# Pairing a minibinder with a strand and a helix on a Leptospira protein

How can one small protein meet the hydrogen-bonding needs of an exposed strand while also covering aromatic side chains flanked by charges? That is the problem posed by this site on a PF14385 domain protein from Leptospira. Every structure and outcome here reflects a prediction model's view of the interface, not a laboratory result.

Target sequence: MNSSKKKPPEKEKLTKPTGASFFIVVAFEDTEMFYSIKNKTEKKFSATLYESNSMPTWKDPDADLWNRFPGRHTKILSFKRRIHREELPSIQKECLSIQNSAMEKDDGVRIFPGYLCNHSVVISSVRDDFHRIYLFNGVYAETVYNYQKQKMVFRETAPPFFKTPEAVYFFTSLRESYVQNIHKT

Starting minibinder, 93 residues: LSVEALSSEERGDRLLQRIRIRWPSGRIEIANAMYTLEIFPDSESGEGKPQYFIMIEAPLPDISFRIDVWAINDPRRLSADEVLAKIRELLSQ

Co-folded model of the target and the binder:
């Protein structure tokens, strides 16, 4: 006779994740325009934490319905502010406004906001695609890195910029800083 | 421009140097430099490719930091003096 009793299942609950590290990736042609964008985003979001060196801009063969090549230089800005992941659509909207204004003087400007958490690096987009998940308000998201087995691993679908050794190392280092300071806001 | 080490220390695979950068403008910058080997998995094969990096962390007037990152295509581990020379070359670009 079987005498074991089944344990009642634990009830699932919703919990909010910890705050994520916040960054933007900025393509540009004119260095003075980059620093104008830095100033505007600092006023809008927070002081920056890290500013990368200039890196070559990727080409995305599928990206540009407007037939516009992004500027030749790309830099990363990380911010001291942590964000809730659900803020990403409103942040994308703010970045689009700054991008569109800046494009009047440097039409190579592109601004790609994102966040870093323990498990992944995510960027937002205004365009649908098979590897993107719809959020809301016309904003989509995609994962560009997963943190697996103590290593930062890029997704095959990631834009070419994120597959460069310099970008991979920058975001690996950003994650180390984030993990050591996870208690922040 | 010139780059000189103020201190130099090896910790495991990392070479850590405190450096002074003298820009052509005459501006002086004190920064932390790291030369290290990293191995990142290739998304297609899953096998990692070893790659040396130089990273420079330099404070900015607004209490933020400039972070310069370069992949180094030399598979031979550079000496401390060779790293300083490479930094000078990279900052001159």
């Amino acid at each position: 006779m079987n005498s074991s009793k089944k344990k009642p299942p634990e009830k699932e609950k919703l919990t909010k994740p910890t705050g994520a590290s916040f960054f933007i990736v900025v393509a540009f042609e004119d260095t003075e325009m980059f620093y104008s964008i830095k100033n505007k985003t600092e006023k809008k979001f927070s002081a920056t934490l890290y500013e990368s060196n200039s890196m070559p801009t990727w080409k995305d063969p599928d990206a540009d319905l407007w037939n516009r090549f992004p500027g030749r230089h790309t830099k990363i800005l990380s911010f001291k502010r942590r964000i809730h992941r659900e803020e990403l659509p409103s942040i994308q909207k703010e970045c689009l406004s700054i991008q569109n204004s800046a494009m009047e003087k440097d039409d190579g400007v592109r601004i790609f906001p994102g966040y870093l958490c323990n498990h992944s690096v995510v960027i937002s987009s205004v365009r649908d695609d098979f590897h993107r998940i719809y959020l809301f308000n016309g904003v989509y998201a995609e994962t560009v890195y997963n943190y697996q087995k103590q290593k930062m691993v890029f997704r095959e679908t990631a834009p070419p910029f994120f597959k460069t050794p310099e970008a991979v190392y920058f975001f690996t280092s950003l994650r180390e800083s984030y993990v050591q300071n996870i208690h922040k806001t | 421009l010139s780059v000189e080490a103020l201190s130099s220390e090896e910790r495991g695979d990392r070479l850590l140097q405190r450096i002074r950068i003298r820009w052509p403008s005459g501006r002086i910058e004190i920064a932390n430099a790291m030369y290290t080997l990293e191995i990142f998995p290739d998304s297609e094969s899953g096998e990692g490719k070893p790659q040396y990096f130089i990273m420079i962390e330099a404070p900015l007037p607004d209490i933020s930091f400039r972070i310069d990152v370069w992949a180094i295509n030399d598979p031979r581990r550079l000496s401390a003096d060779e790293v300083l020379a490479k930094i000078r070359e990279l900052l001159s670009q």

Each step makes one or more mutations in the working design, the best binder so far, and is compared with it.

## The strand pairing and nearby loops

Which way does D62T move binding? Sharply downward, in the prediction. The binder's loop residue Asp62 forms a salt bridge with target Lys38, although it also lies near the like-charged Glu42. With threonine the binder cannot be placed reliably, which suggests that the attraction matters more than the repulsion.

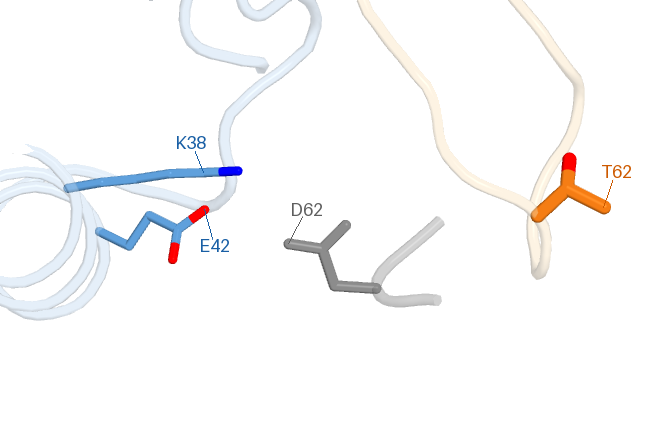
D62T is laid onto the earlier pose, with the old side chain gray, the new one orange, and target Lys38 and Glu42 blue. In every panel, a dashed line is a polar contact in that particular model; the text counts only contacts that most of the models share.

Is I67L an improvement or a regression? A large predicted improvement, and it enters the working design. On binder strand 5, leucine keeps isoleucine's packing against target Tyr50 and Phe170 and its backbone bond to Glu51, but loses the one to Asn53. Binder Glu57 gains packing and a hydrogen bond with Tyr50. Branching farther from the backbone may fit these rings better.

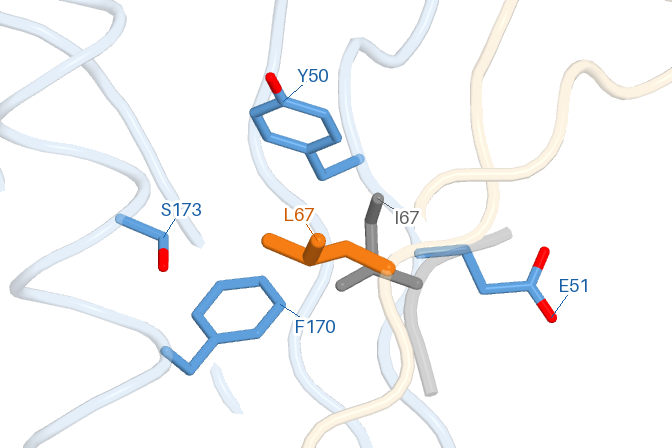
I67L is shown with target Tyr50, Glu51, Phe170 and Ser173.

Does P41M+W70H gain or lose affinity? It is predicted to lose a great deal. Binder Pro41, in a loop, only grazes target Met152, Val153 and Phe154, while Trp70 on strand 5 brushes target Asn53 and Glu166. Such light contacts do not explain why the variant has no dependable placement, and neither mutation can be blamed alone.

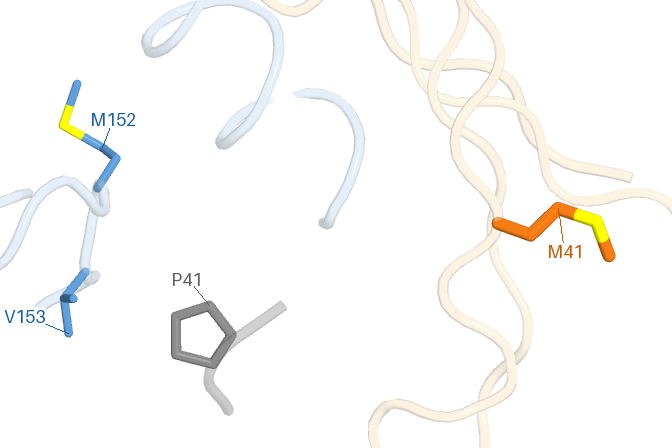
P41M is overlaid on the earlier pose beside target Met152 and Val153.

In which direction does L60T take binding? Predicted binding deteriorates steeply. Leu60 on binder strand 4 hardly reaches target Lys38 and Glu51, yet threonine leaves the complex uncertain. The contacts offer little explanation, though leucine might support the nearby loop carrying Asp62.

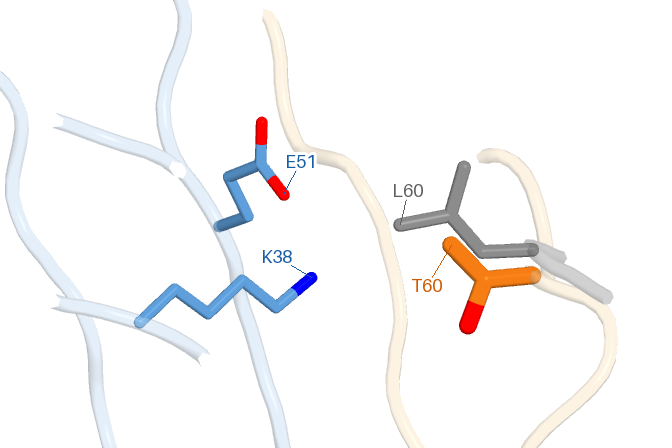
L60T is set on the earlier pose near target Lys38 and Glu51.

Does L67Y improve on the working design or fall behind it? It falls far behind in the model. Binder Leu67 rests against target Tyr50 and Phe170, whereas tyrosine yields no convincing arrangement. A long, rigid ring with a polar tip is probably too much for a space that distinguishes even leucine from isoleucine.

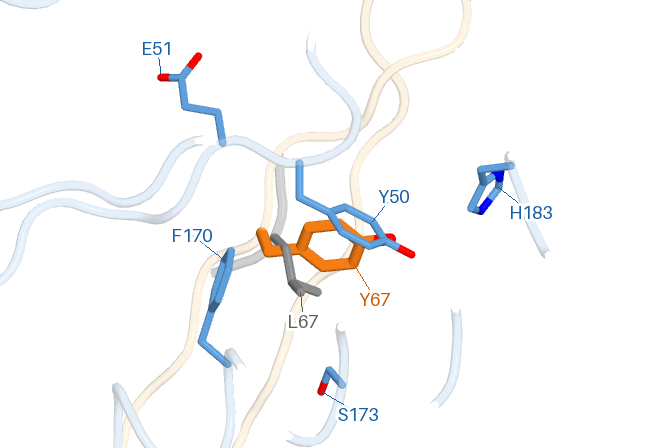
L67Y is laid onto the earlier pose among target Tyr50, Glu51, Phe170, Ser173 and His183.

Is affinity gained or lost with F65T? Predicted affinity rises, and the mutation is carried forward. On strand 5, threonine keeps the backbone bonds to target Leu49 and Glu51 and the contact with Tyr50, giving up phenylalanine's contact with His183. Among other shifts, binder Ser64 gains a hydrogen bond to target Lys38. A small, strand-favoring residue may let this edge settle more comfortably.

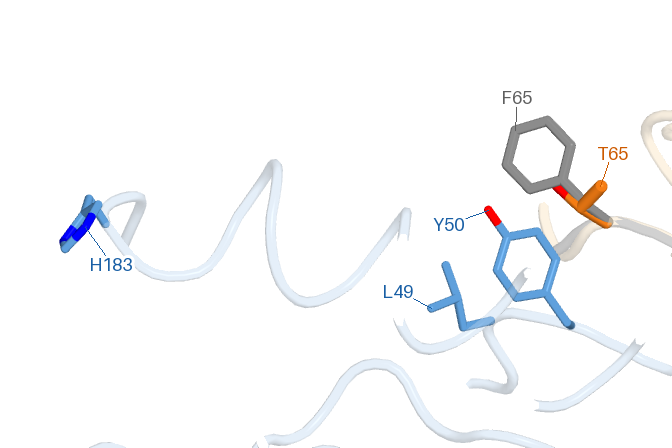
F65T appears with target Leu49, Tyr50 and His183.

Does S43W+L60D send binding up or down? Far down, by the model's estimate. Binder loop residue Ser43 touches target Phe154, Arg155 and Glu156 and bonds to the Glu156 backbone; tryptophan retains only Phe154. Binder Asp60 loses leucine's contact with target Glu51, and Asp62 loses its salt bridge to target Lys38. Either mutation could be responsible, although L60T also points to a dislike of polar residues at position 60.

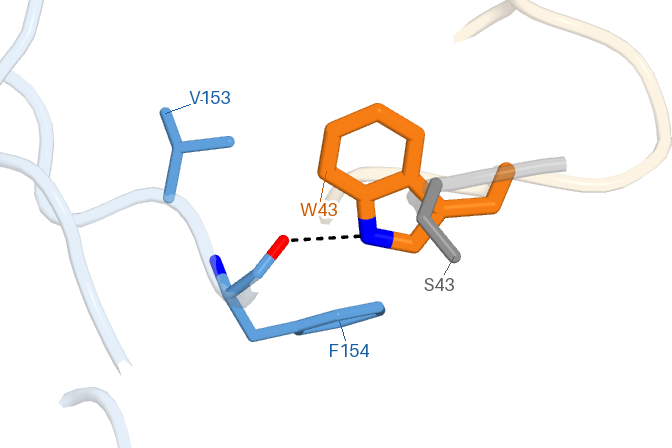
S43W is shown by target Val153 and Phe154, with the old binder laid onto the new pose.

Is T65I an advance or a regression? A large computed regression. Binder Thr65 pairs with the target strand and lies against its Tyr50, but the isoleucine variant finds no reliable fit. Both residues favor strands, so that tendency alone is not enough. Since phenylalanine also trails threonine, small size or polarity may be what counts.

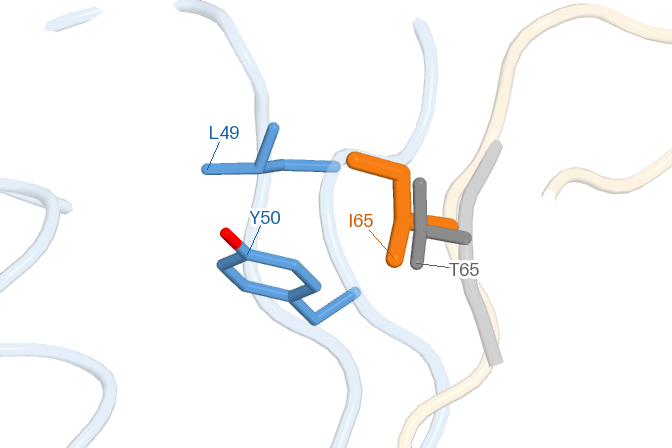
T65I is overlaid on the earlier pose next to target Leu49 and Tyr50.

## The face of the target helix

Does F40I gain or lose affinity? It loses heavily in the prediction. From a binder loop, Phe40 covers target Val168, Tyr169 and Thr172 on the helix and reaches Lys151. With isoleucine, the binder's position becomes uncertain. In this working design, a branched chain may be a poor substitute for the flat ring.

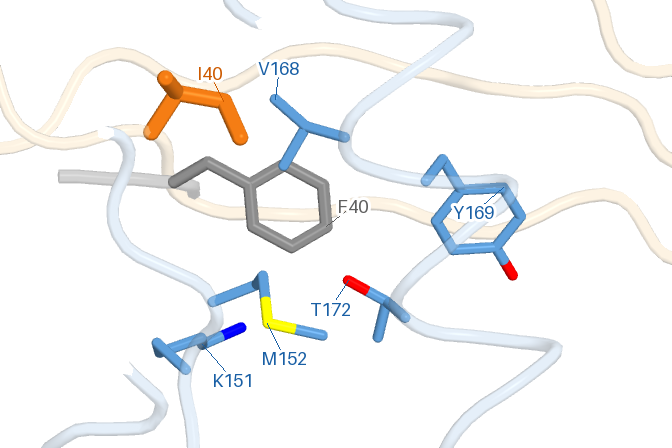
F40I is set on the earlier pose among target Lys151, Val168, Tyr169 and Thr172.

Which way does binding go with F53L+R66K? Modelled binding drops a long way. Phe53 on binder strand 4 sits against target Pro165 and Tyr169, while Arg66 on strand 5 just skims target Glu51. No trustworthy complex emerges for the variant. Lost aromatic packing is a plausible cause, but this step does not separate the mutations.

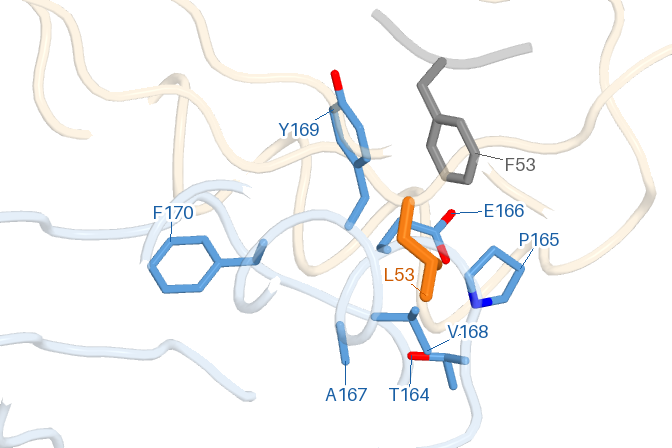
F53L is laid onto the earlier pose by target residues including Pro165 and Tyr169.

Is F40I+M55K better or worse than the working design? It is predicted to be far worse. Met55 on binder strand 4 shares target Tyr169 with binder Phe40, and replacing both leaves the docking unresolved. F40I does comparable harm alone, so little can be inferred about the lysine.

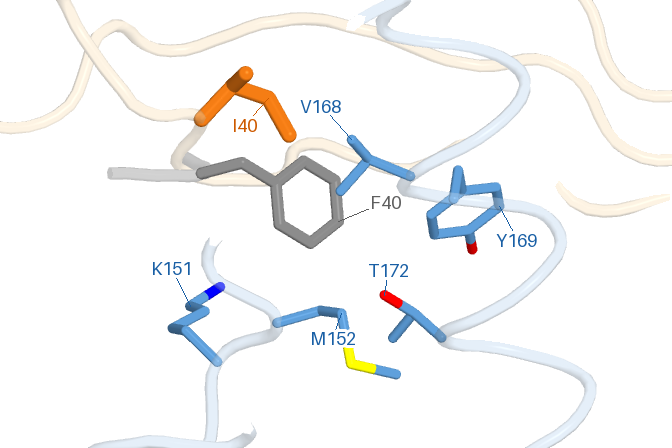
F40I is overlaid on the earlier pose near target Lys151, Met152, Val168, Tyr169 and Thr172.

Does M55K+I63G raise or lower affinity? It raises predicted affinity, and both mutations join the working design. Like methionine, binder Lys55 lies against target Tyr169, and its amino group adds a hydrogen bond to Ser173. Binder Met34 loses its own contact with that tyrosine. On strand 5, position 63 only brushes target Lys80 before and after. The new bond or glycine's backbone freedom could help, and neither can claim the credit alone.

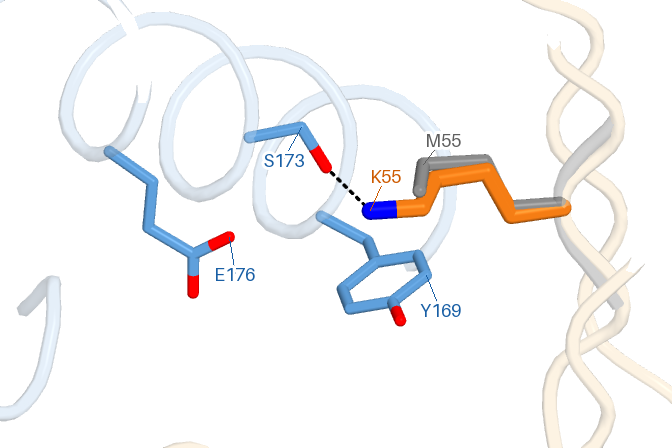
M55K appears with target Tyr169, Ser173 and Glu176.

Where does K55W take binding? Downward, with a plain predicted loss. Tryptophan still meets target Tyr169 but lacks lysine's hydrogen bond to Ser173. The missing bond may matter, or a bulky ring may fit less well than a slender, flexible chain.

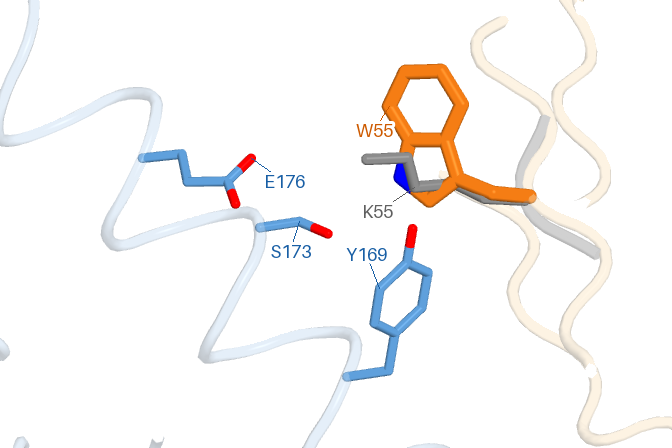
K55W is shown beside target Tyr169, Ser173 and Glu176.

Is F40M+K55M an improvement or a regression? Neither; it is modelled on par, and the working design stays. Binder Met40 keeps target Val168 but gives up Tyr169 and Thr172. Binder Met55 holds Tyr169 without bonding to target Ser173, and binder Met34 returns to the tyrosine. The lysine's bond thus seems dispensable here, perhaps because other packing compensates.

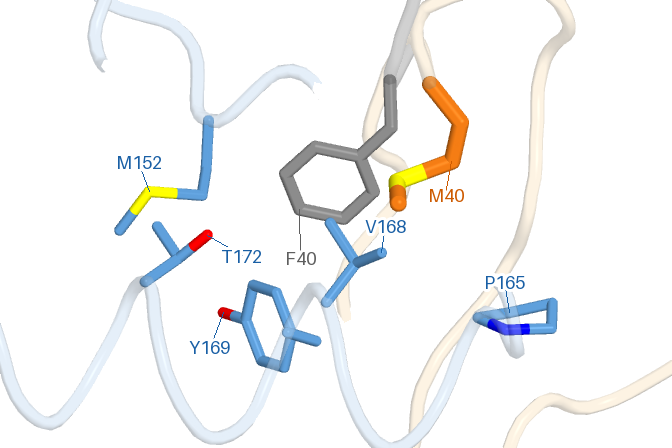
F40M is shown among target Met152, Pro165, Val168, Tyr169 and Thr172.

Does F40V gain or lose affinity? Neither; computed affinity is about unchanged, and Phe40 is retained. Valine loses the ring's hold on target Val168, Tyr169 and Thr172. However, binder Pro41 gains packing against target Phe154, and the backbone of binder Glu47 bonds to target Lys151, so the loop may be compensating. The contacts do not explain the contrast with F40I, which was tried in a design without Gly63.

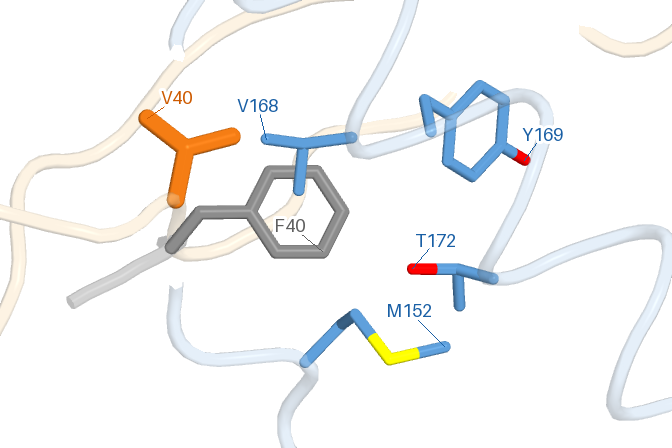
F40V appears with target Met152, Val168, Tyr169 and Thr172.

Does V69I shift binding in either direction? No real shift is predicted, so Val69 stays. On binder strand 5, both residues touch target Glu166, Tyr169 and Phe170 and make a backbone hydrogen bond to Asn53. There appears to be room for the extra carbon, but no reward for it.

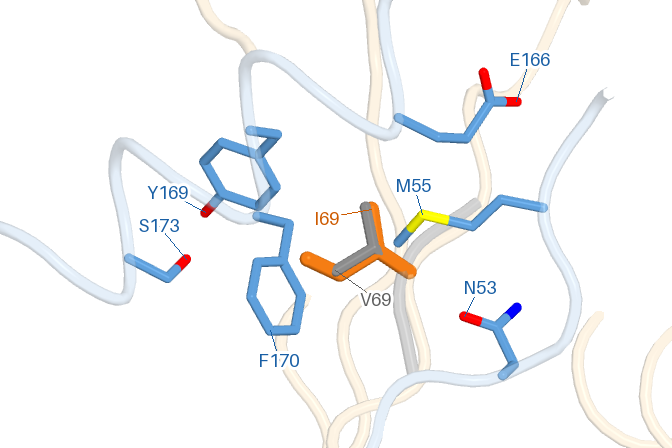
V69I is shown with target Asn53, Glu166, Tyr169 and Phe170.

## The whole interface

Which design ranks highest overall? The one carrying I67L+F65T+M55K+I63G, which ranks far above the start and has a confidently predicted interface.

Its sequence: LSVEALSSEERGDRLLQRIRIRWPSGRIEIANAMYTLEIFPDSESGEGKPQYFIKIEAPLPDGSTRLDVWAINDPRRLSADEVLAKIRELLSQ

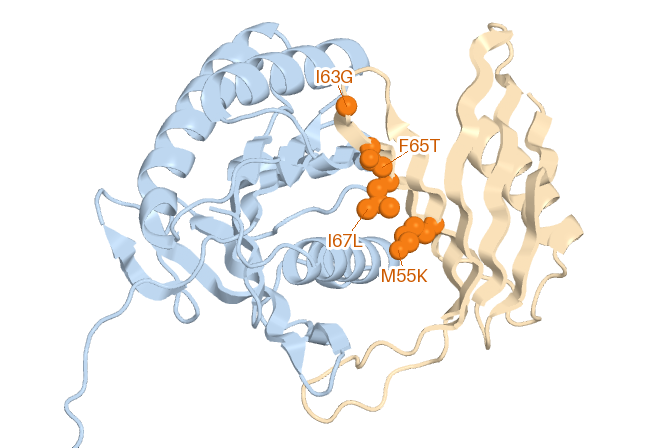
The final complex has the target in pale blue and the binder in pale orange, with side chains that differ from the start as orange spheres.

What does this target want from a binder? The predictions favor a strand whose backbone pairs with target Leu49 and Glu51, with closely fitted side chains along it. At binder position 65 they prefer small, polar threonine to phenylalanine or isoleucine. At 67 they prefer leucine to isoleucine or tyrosine for meeting target Tyr50 and Phe170. Nearby, they favor keeping binder Leu60 and an acidic residue at 62, facing target Lys38.

Over the helix, the favored design surrounds target Tyr169 with binder Phe40, Phe53, a flexible chain at 55, and valine or isoleucine at 69. The support for Phe53, and for Lys55 with Gly63, rests largely on paired mutations. Position 40 can do without its ring in some settings, though isoleucine fares badly wherever it is tried. The predictions also argue against tryptophan at 55, small polar residues at 60, and giving up the charge at 62, and they suggest caution even where a residue scarcely meets the target.